A nanobody against the mRNA interferase MazF

Our target was MazF, a bacterial toxin that cleaves messenger RNA. The site combined a helical surface with neighboring strands and a loop. All the structures and binding outcomes described here came from computation, not from measurement.

Here is the target: MSWRRFDIYLVNPEAALAEGHKGRPCVIVSPDEMNVQINTVIVAPLTTRGRAYPTRIPCHVAGKDSFIVLDQLRTVEKSRLTRRLGRLPQPSQVLLLEALAELFAE

And here is the starting nanobody: EVQLVESGGGLVQPGGSLTLSCAASGFTSDPLLLAWYRQAPGKKRELVAGISISGTKFYMDSVKGRFTISRDNAKNSVYLQMNSLRAEDTAVYYCAAYGVRDDKFRFYWGQGTLVTVSS

The two are predicted to dock like this:
Amino acid sequence: MSWRRFDIYLVNPEAALAEGHKGRPCVIVSPDEMNVQINTVIVAPLTTRGRAYPTRIPCHVAGKDSFIVLDQLRTVEKSRLTRRLGRLPQPSQVLLLEALAELFAE
Amino acid sequence: EVQLVESGGGLVQPGGSLTLSCAASGFTSDPLLLAWYRQAPGKKRELVAGISISGTKFYMDSVKGRFTISRDNAKNSVYLQMNSLRAEDTAVYYCAAYGVRDDKFRFYWGQGTLVTVSS
């Protein structure tokens, strides 16, 4: 199944750079009910640079320690998700959803 | 500095029960997550159960209804009540914590406690 919540994809930049541009790893955070119905998903980017902030959720992906950057959520078209890199481990899934709830709480 | 100390492992018959305990110390603040993992001979380490600082619990499918995780934030301790034990539950059980030290989130592991389920 494609484009599932908590899957990690390489996401191409929006601008079409002909030379050597690299996609950025992002995790799908939108619910699967949304992901199956429309041509976009909501993602959060991963970075290897990070400090302990409430909006930075750590994870280990593809042999690297990374942070999920919840203050940089974005909607992307599915065509920009080019390669599946893996899936967020369940402990990080729980921390991610809790941090999202806190971020948007009153 | 950071220490995770497991206890409660041992030999038990199928259908029996054990309680595992893990005391966590040395964190700057309460860990965001406490969890139990296990590793059986010849297999990869796998998540068994976890509990977040907010009290959200999660379990691998094969232990749901048999195992209960709990946490005592005042003691920085996590417990795993294991009921209806099966031979397949035989493994080294590791306490794990996700917390902050020196402004960095890190995953920490205990040394493990052996659980053997055998007749």

Residues are numbered sequentially along each chain, not by an antibody scheme. At the start, the binder's CDR2 lay against the helix, with Ser52, Ser54 and Thr56 hydrogen-bonded to target Glu98 and Phe58 resting on target Gln90, Pro91 and Val94. CDR3 reached across to the target's loop and strands. Each trial modified the best binder so far, which we will call the reference.

1. We began with arginine in place of Leu32, threonine in place of Val100 and glycine in place of Asp103. The calculation favored this design, and it became the reference. In CDR1, leucine had only grazed target Leu95, whereas the longer, positively charged arginine formed a salt bridge with target Glu102. That may have offset the losses: positions 100 and 103 released target Ala52, the salt bridge to target Arg51 disappeared, and binder Thr56 and Phe105 also gave up contacts.

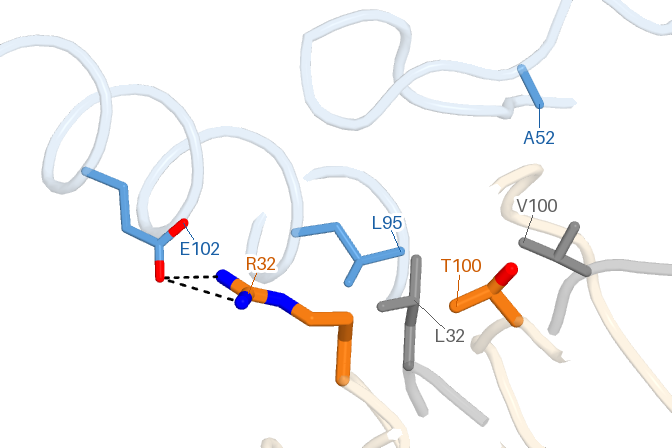
Arginine in place of Leu32 and threonine in place of Val100, with old side chains gray, new ones orange, and target Ala52, Leu95 and Glu102 blue. These views use one predicted model apiece and draw its polar contacts as dashes; a bond that most other predictions lack is treated as absent in the text.

2. Next came arginine in place of Ser54 and aspartate in place of Phe107. The pair was strongly disfavored by the calculation. Serine had hydrogen-bonded to target Glu98, and phenylalanine had brushed target Pro58 and Leu95. The variant could not be placed reliably, so the contacts did not tell us why.

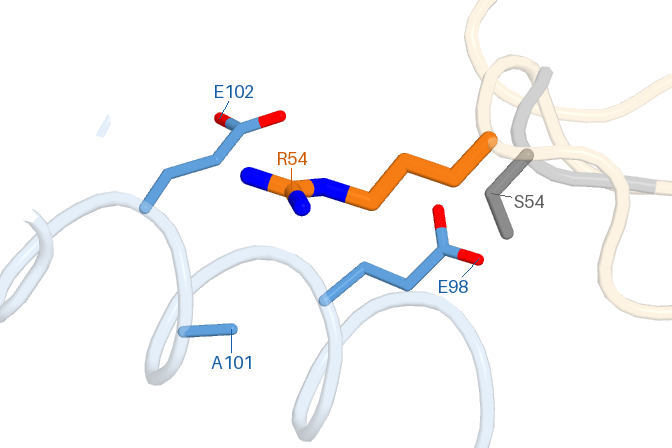
Arginine in place of Ser54, with target Glu98, Ala101 and Glu102.

3. With glycine in place of Ser54 and valine in place of Phe105, the design underperformed badly in silico. Phe105 had lain against target Pro54 and made a backbone hydrogen bond to target Ala52. No dependable binding mode emerged, perhaps because the ring was lost together with a hydroxyl that had engaged target Glu98.

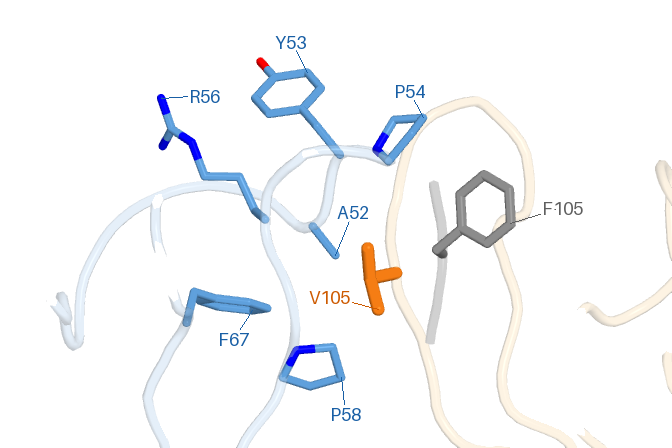
Valine in place of Phe105, overlaid on the earlier pose, with target Ala52, Tyr53, Pro54 and Pro58.

4. This trial put tyrosine in place of Phe58, histidine in place of Tyr59 and tryptophan in place of Lys104. The predicted effect was strongly negative, and the pose was uncertain. Of the old residues, only Phe58 had been well packed, against target Gln90, Pro91 and Val94. An added hydroxyl might fit poorly there, although it was not tested alone.

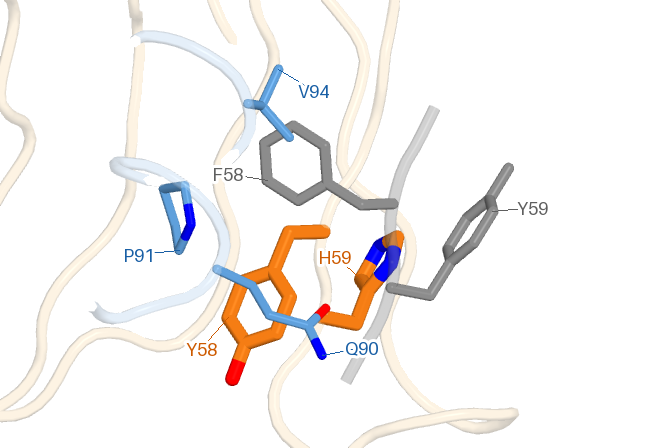
Tyrosine in place of Phe58 and histidine in place of Tyr59, with target Gln90, Pro91 and Val94.

5. Arginine in place of Ser54, with isoleucine in place of Lys104, outperformed the reference in silico, and both were carried forward. Position 54 now leaned against target Glu98 instead of hydrogen-bonding to it, while binder Thr56 regained its bond to that glutamate. Isoleucine, like lysine, only skimmed target Arg51 and Ala52. A positive charge plausibly suited the acidic stretch of helix, though trial 2 showed it was no guarantee.

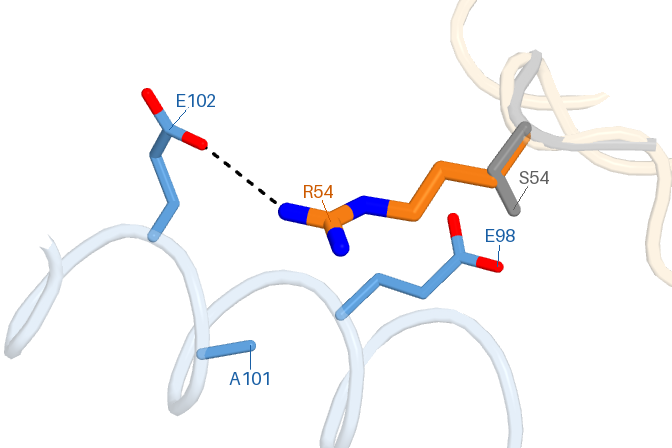
Arginine in place of Ser54, shown with target Glu98, Ala101 and Glu102.

6. For serine in place of Thr56 and leucine in place of Phe105, the predicted effect was sharply negative. Threonine had both bonded to target Glu98 and touched target Val94, while phenylalanine had sat against target Ala52. Losing a methyl group and an aromatic ring may have loosened both patches, but there was no reliable pose to inspect.

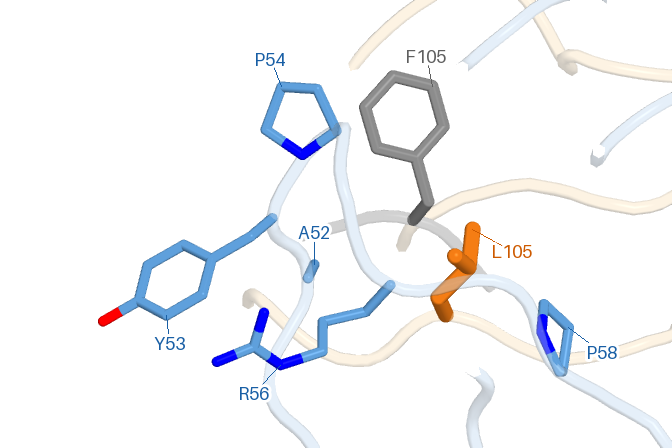
Leucine in place of Phe105, with target Ala52, Tyr53, Pro54, Arg56 and Pro58.

7. Isoleucine in place of Ser52 and valine in place of Phe58 were heavily disfavored by the calculation. Isoleucine could not supply serine's hydrogen bond to target Glu98, and valine offered less surface to cover target Pro91 and Val94. Either loss could explain why no convincing complex appeared.

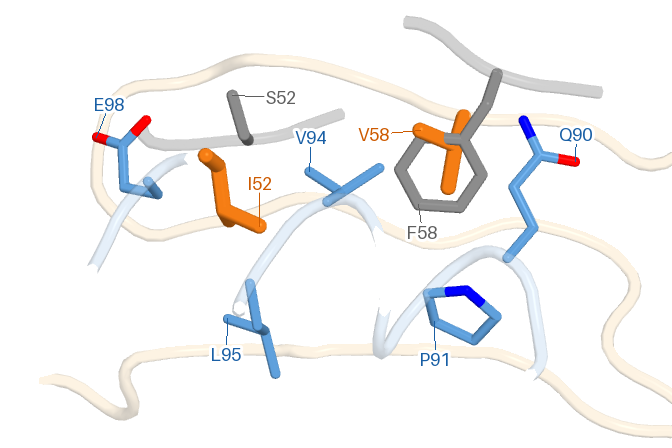
Isoleucine in place of Ser52 and valine in place of Phe58, with target Gln90, Pro91, Val94, Leu95 and Glu98.

8. Then came proline in place of Arg32 and histidine in place of Phe58. The design underperformed severely in silico, with no settled pose. In this reference, Arg32 had drifted from its salt bridge and only grazed target Pro54 and Leu95. Proline may have distorted CDR1, or the polar histidine may have matched target Pro91 and Val94 less well than phenylalanine.

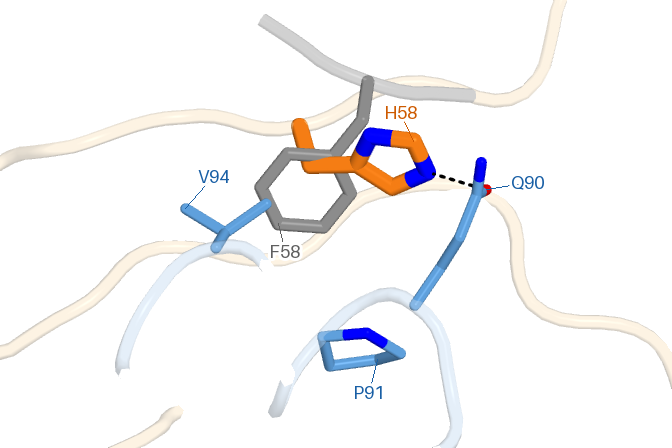
Histidine in place of Phe58, with target Gln90, Pro91 and Val94.

9. With aspartate in place of Gly103 and tyrosine in place of Phe105, the predicted effect was about neutral, and the reference stayed. Position 103 had no lasting contact either way. Tyrosine lost the backbone bond to target Ala52 and only brushed that residue and target Pro54. The contacts did not explain why this cost so little.

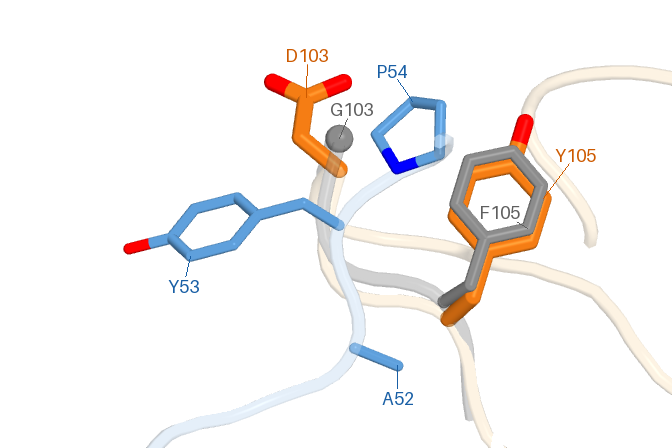
Aspartate in place of Gly103 and tyrosine in place of Phe105, with target Ala52, Tyr53 and Pro54.

10. Glutamine in place of Arg54 and serine in place of Gly103 left the prediction essentially unchanged and were not kept. Glutamine lay against target Glu98 as arginine had, and position 103 remained unengaged. This suggested that a positive charge at 54 was not essential.

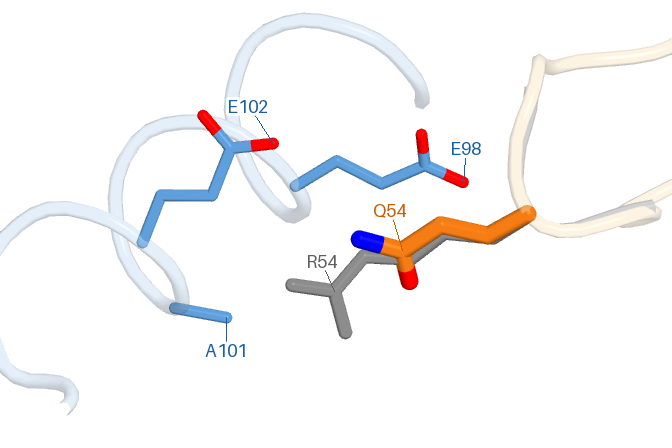
Glutamine in place of Arg54, with target Glu98, Ala101 and Glu102.

11. Isoleucine in place of Thr100, with aspartate in place of Phe105, was disfavored by the calculation. The binder shifted, bringing the previously free position 100 against target Ala52. Aspartate met target Ala52 and Phe67 but lacked the old backbone bond, and binder Tyr98 left target Leu95. A carboxylate was probably a poor match for this largely nonpolar surface.

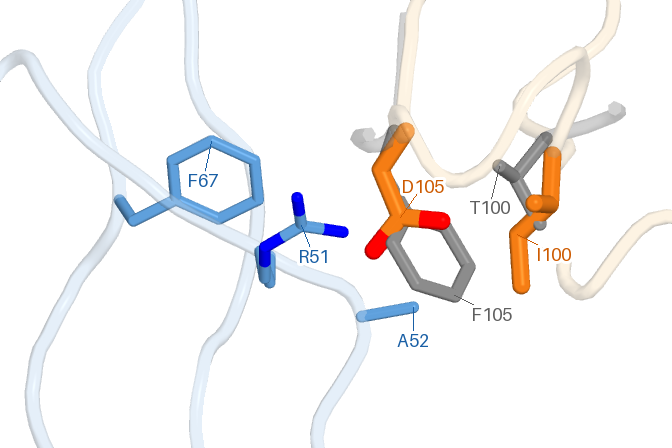
Isoleucine in place of Thr100 and aspartate in place of Phe105, the old binder overlaid on the new pose, with target Arg51, Ala52 and Phe67.

12. This trial combined valine in place of Thr100, aspartate in place of Gly103 and tyrosine in place of Phe105. It roughly matched the reference in silico and was not adopted. Positions 100 and 103 still held no stable contact, and the ring at 105 moved from target Ala52 to target Pro54. Compared with trial 9, adding valine made little apparent difference.

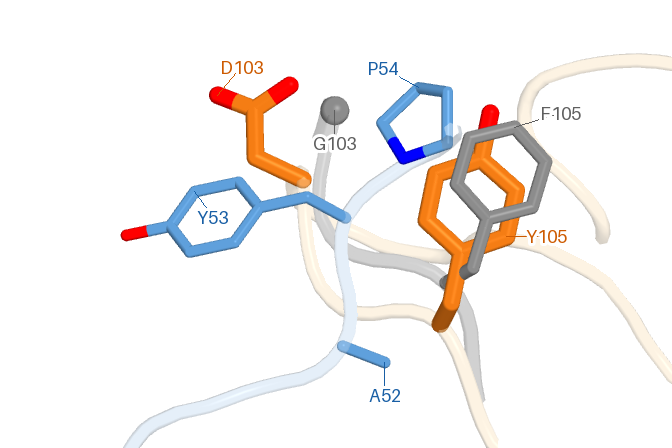
Tyrosine in place of Phe105 and aspartate in place of Gly103, with target Ala52, Tyr53 and Pro54.

13. For tryptophan in place of Ser52 and leucine in place of Phe107, the predicted effect was large and negative. Serine had bonded to target Glu98, and phenylalanine had by now settled on target Pro58. The variant had no trustworthy pose, but as in trial 7, a bulky residue at 52 may have crowded the helix.

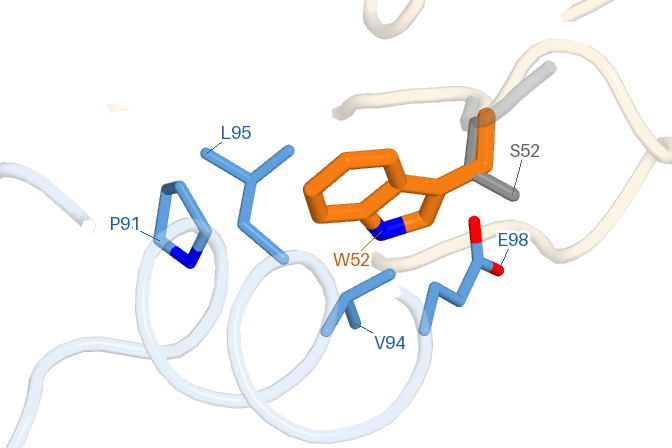
Tryptophan in place of Ser52, overlaid on the earlier pose, with target Pro91, Val94, Leu95 and Glu98.

14. Valine in place of Thr100 and aspartate in place of Phe107 were favored by the calculation and entered the reference. Valine found target Tyr53, where threonine had lacked a partner, and position 107 traded packing against target Pro58 for a hydrogen bond to target His60. Binder Leu33, Tyr98 and Phe105 gained contact with target Val94, Pro91 and Tyr53, respectively, although Tyr98 left target Pro58. This broader packing may explain the gain. Given trial 2, the aspartate's effect probably depended on the surrounding sequence.

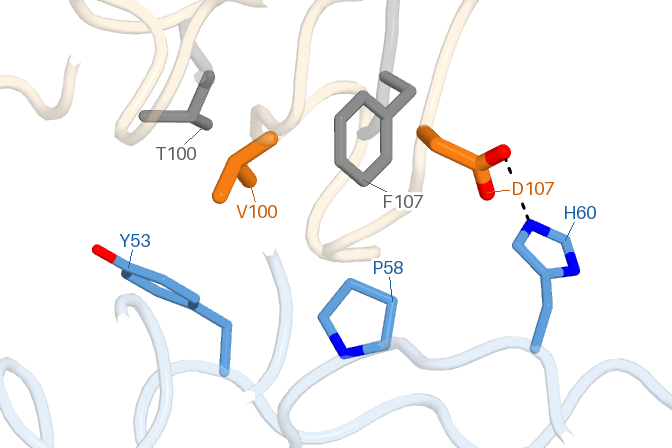
Valine in place of Thr100 and aspartate in place of Phe107, with target Tyr53, Pro58 and His60.

15. With serine in place of Ile104 and lysine in place of Phe105, the design underperformed greatly in silico. Isoleucine had only skimmed target Gly50 and Arg51, but phenylalanine had nestled among target Tyr53, Ile57, Pro58 and Leu95. Neither replacement held a contact, the binder shifted, and its Tyr98 left the helix. A new salt bridge from binder Arg101 to target Glu102 apparently could not make up for the lost nonpolar packing.

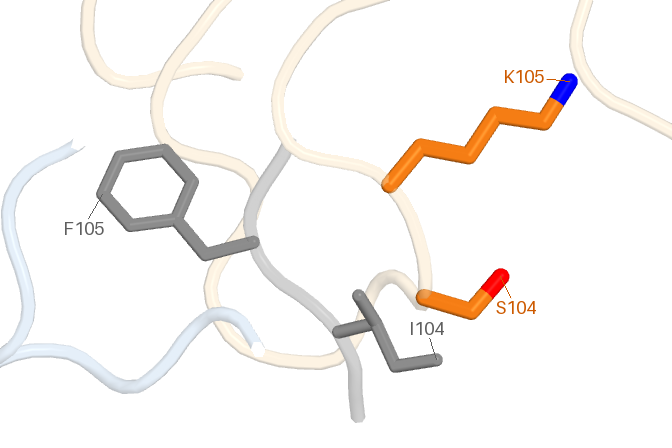
Serine in place of Ile104 and lysine in place of Phe105, the old binder overlaid on the new pose.

16. Next we had tyrosine in place of both Phe58 and Phe105. The calculation strongly disfavored this design and gave it no credible pose. Both rings had occupied mostly nonpolar patches, around target Val94 and Ile57 respectively, where burying a hydroxyl could be costly. Earlier tolerance of Tyr105 pointed toward position 58, but 105 had since become more enclosed, so either could be responsible.

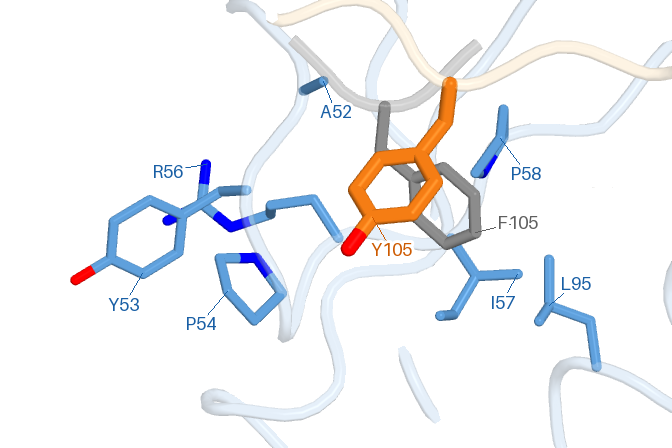
Tyrosine in place of Phe105, with target residues including Tyr53, Ile57, Pro58 and Leu95.

17. With alanine in place of Arg101 and glutamine in place of Asp107, the predicted effect was positive, and both substitutions were kept. Binder position 101 had no persistent contact before or after. Glutamine gave up the hydrogen bond to target His60 and merely grazed target Pro58, so these contacts did not account for the gain.

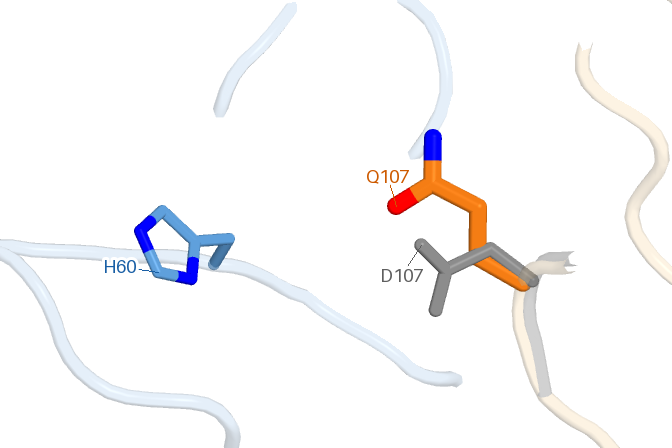
Glutamine in place of Asp107, with target His60.

The design from trial 17 was the best overall, and it far outperformed the start in silico. It carried Arg32, Arg54, Ala101, Gly103, Ile104 and Gln107, with Val100 restored.

Here is its sequence: EVQLVESGGGLVQPGGSLTLSCAASGFTSDPRLLAWYRQAPGKKRELVAGISIRGTKFYMDSVKGRFTISRDNAKNSVYLQMNSLRAEDTAVYYCAAYGVADGIFRQYWGQGTLVTVSS

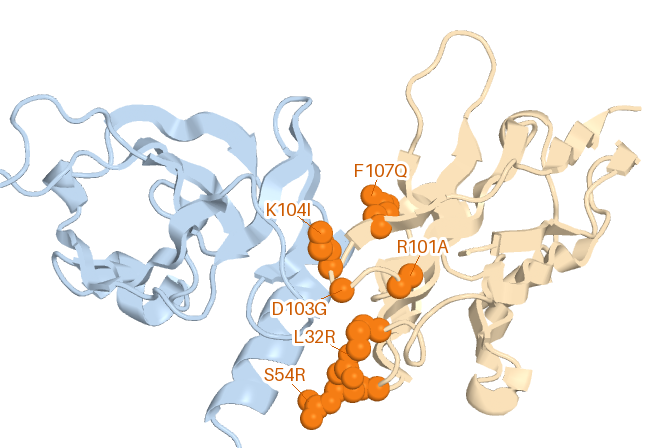
The whole final complex, with the target pale blue, the binder pale orange, and side chains that differ from the start as orange spheres.

So what did this target want? Along the helix, the predictions favored small hydroxyl-bearing residues, binder Ser52 and Thr56, bonded to target Glu98, with arginine or glutamine alongside at 54. They also favored nonpolar cover for target Pro91, Val94 and Leu95, shared among binder Leu33, Leu47, Phe58 and Tyr98. Binder Arg32 linked target Glu102 on the helix with target Tyr53 in the loop.

In CDR3, the predictions favored an aromatic ring at 105, finally a phenylalanine set among target Ala52, Tyr53, Ile57, Pro58 and Leu95. Beside it, binder Ile104 met target Gly50 and Phe67, and the backbones of Gly103 and Phe105 bonded to the target loop. Designs with bulk at binder position 52, any tested replacement of Phe58, or an aliphatic or charged residue at 105 were disfavored. Those are the changes to avoid, bearing in mind that each was tested alongside other substitutions.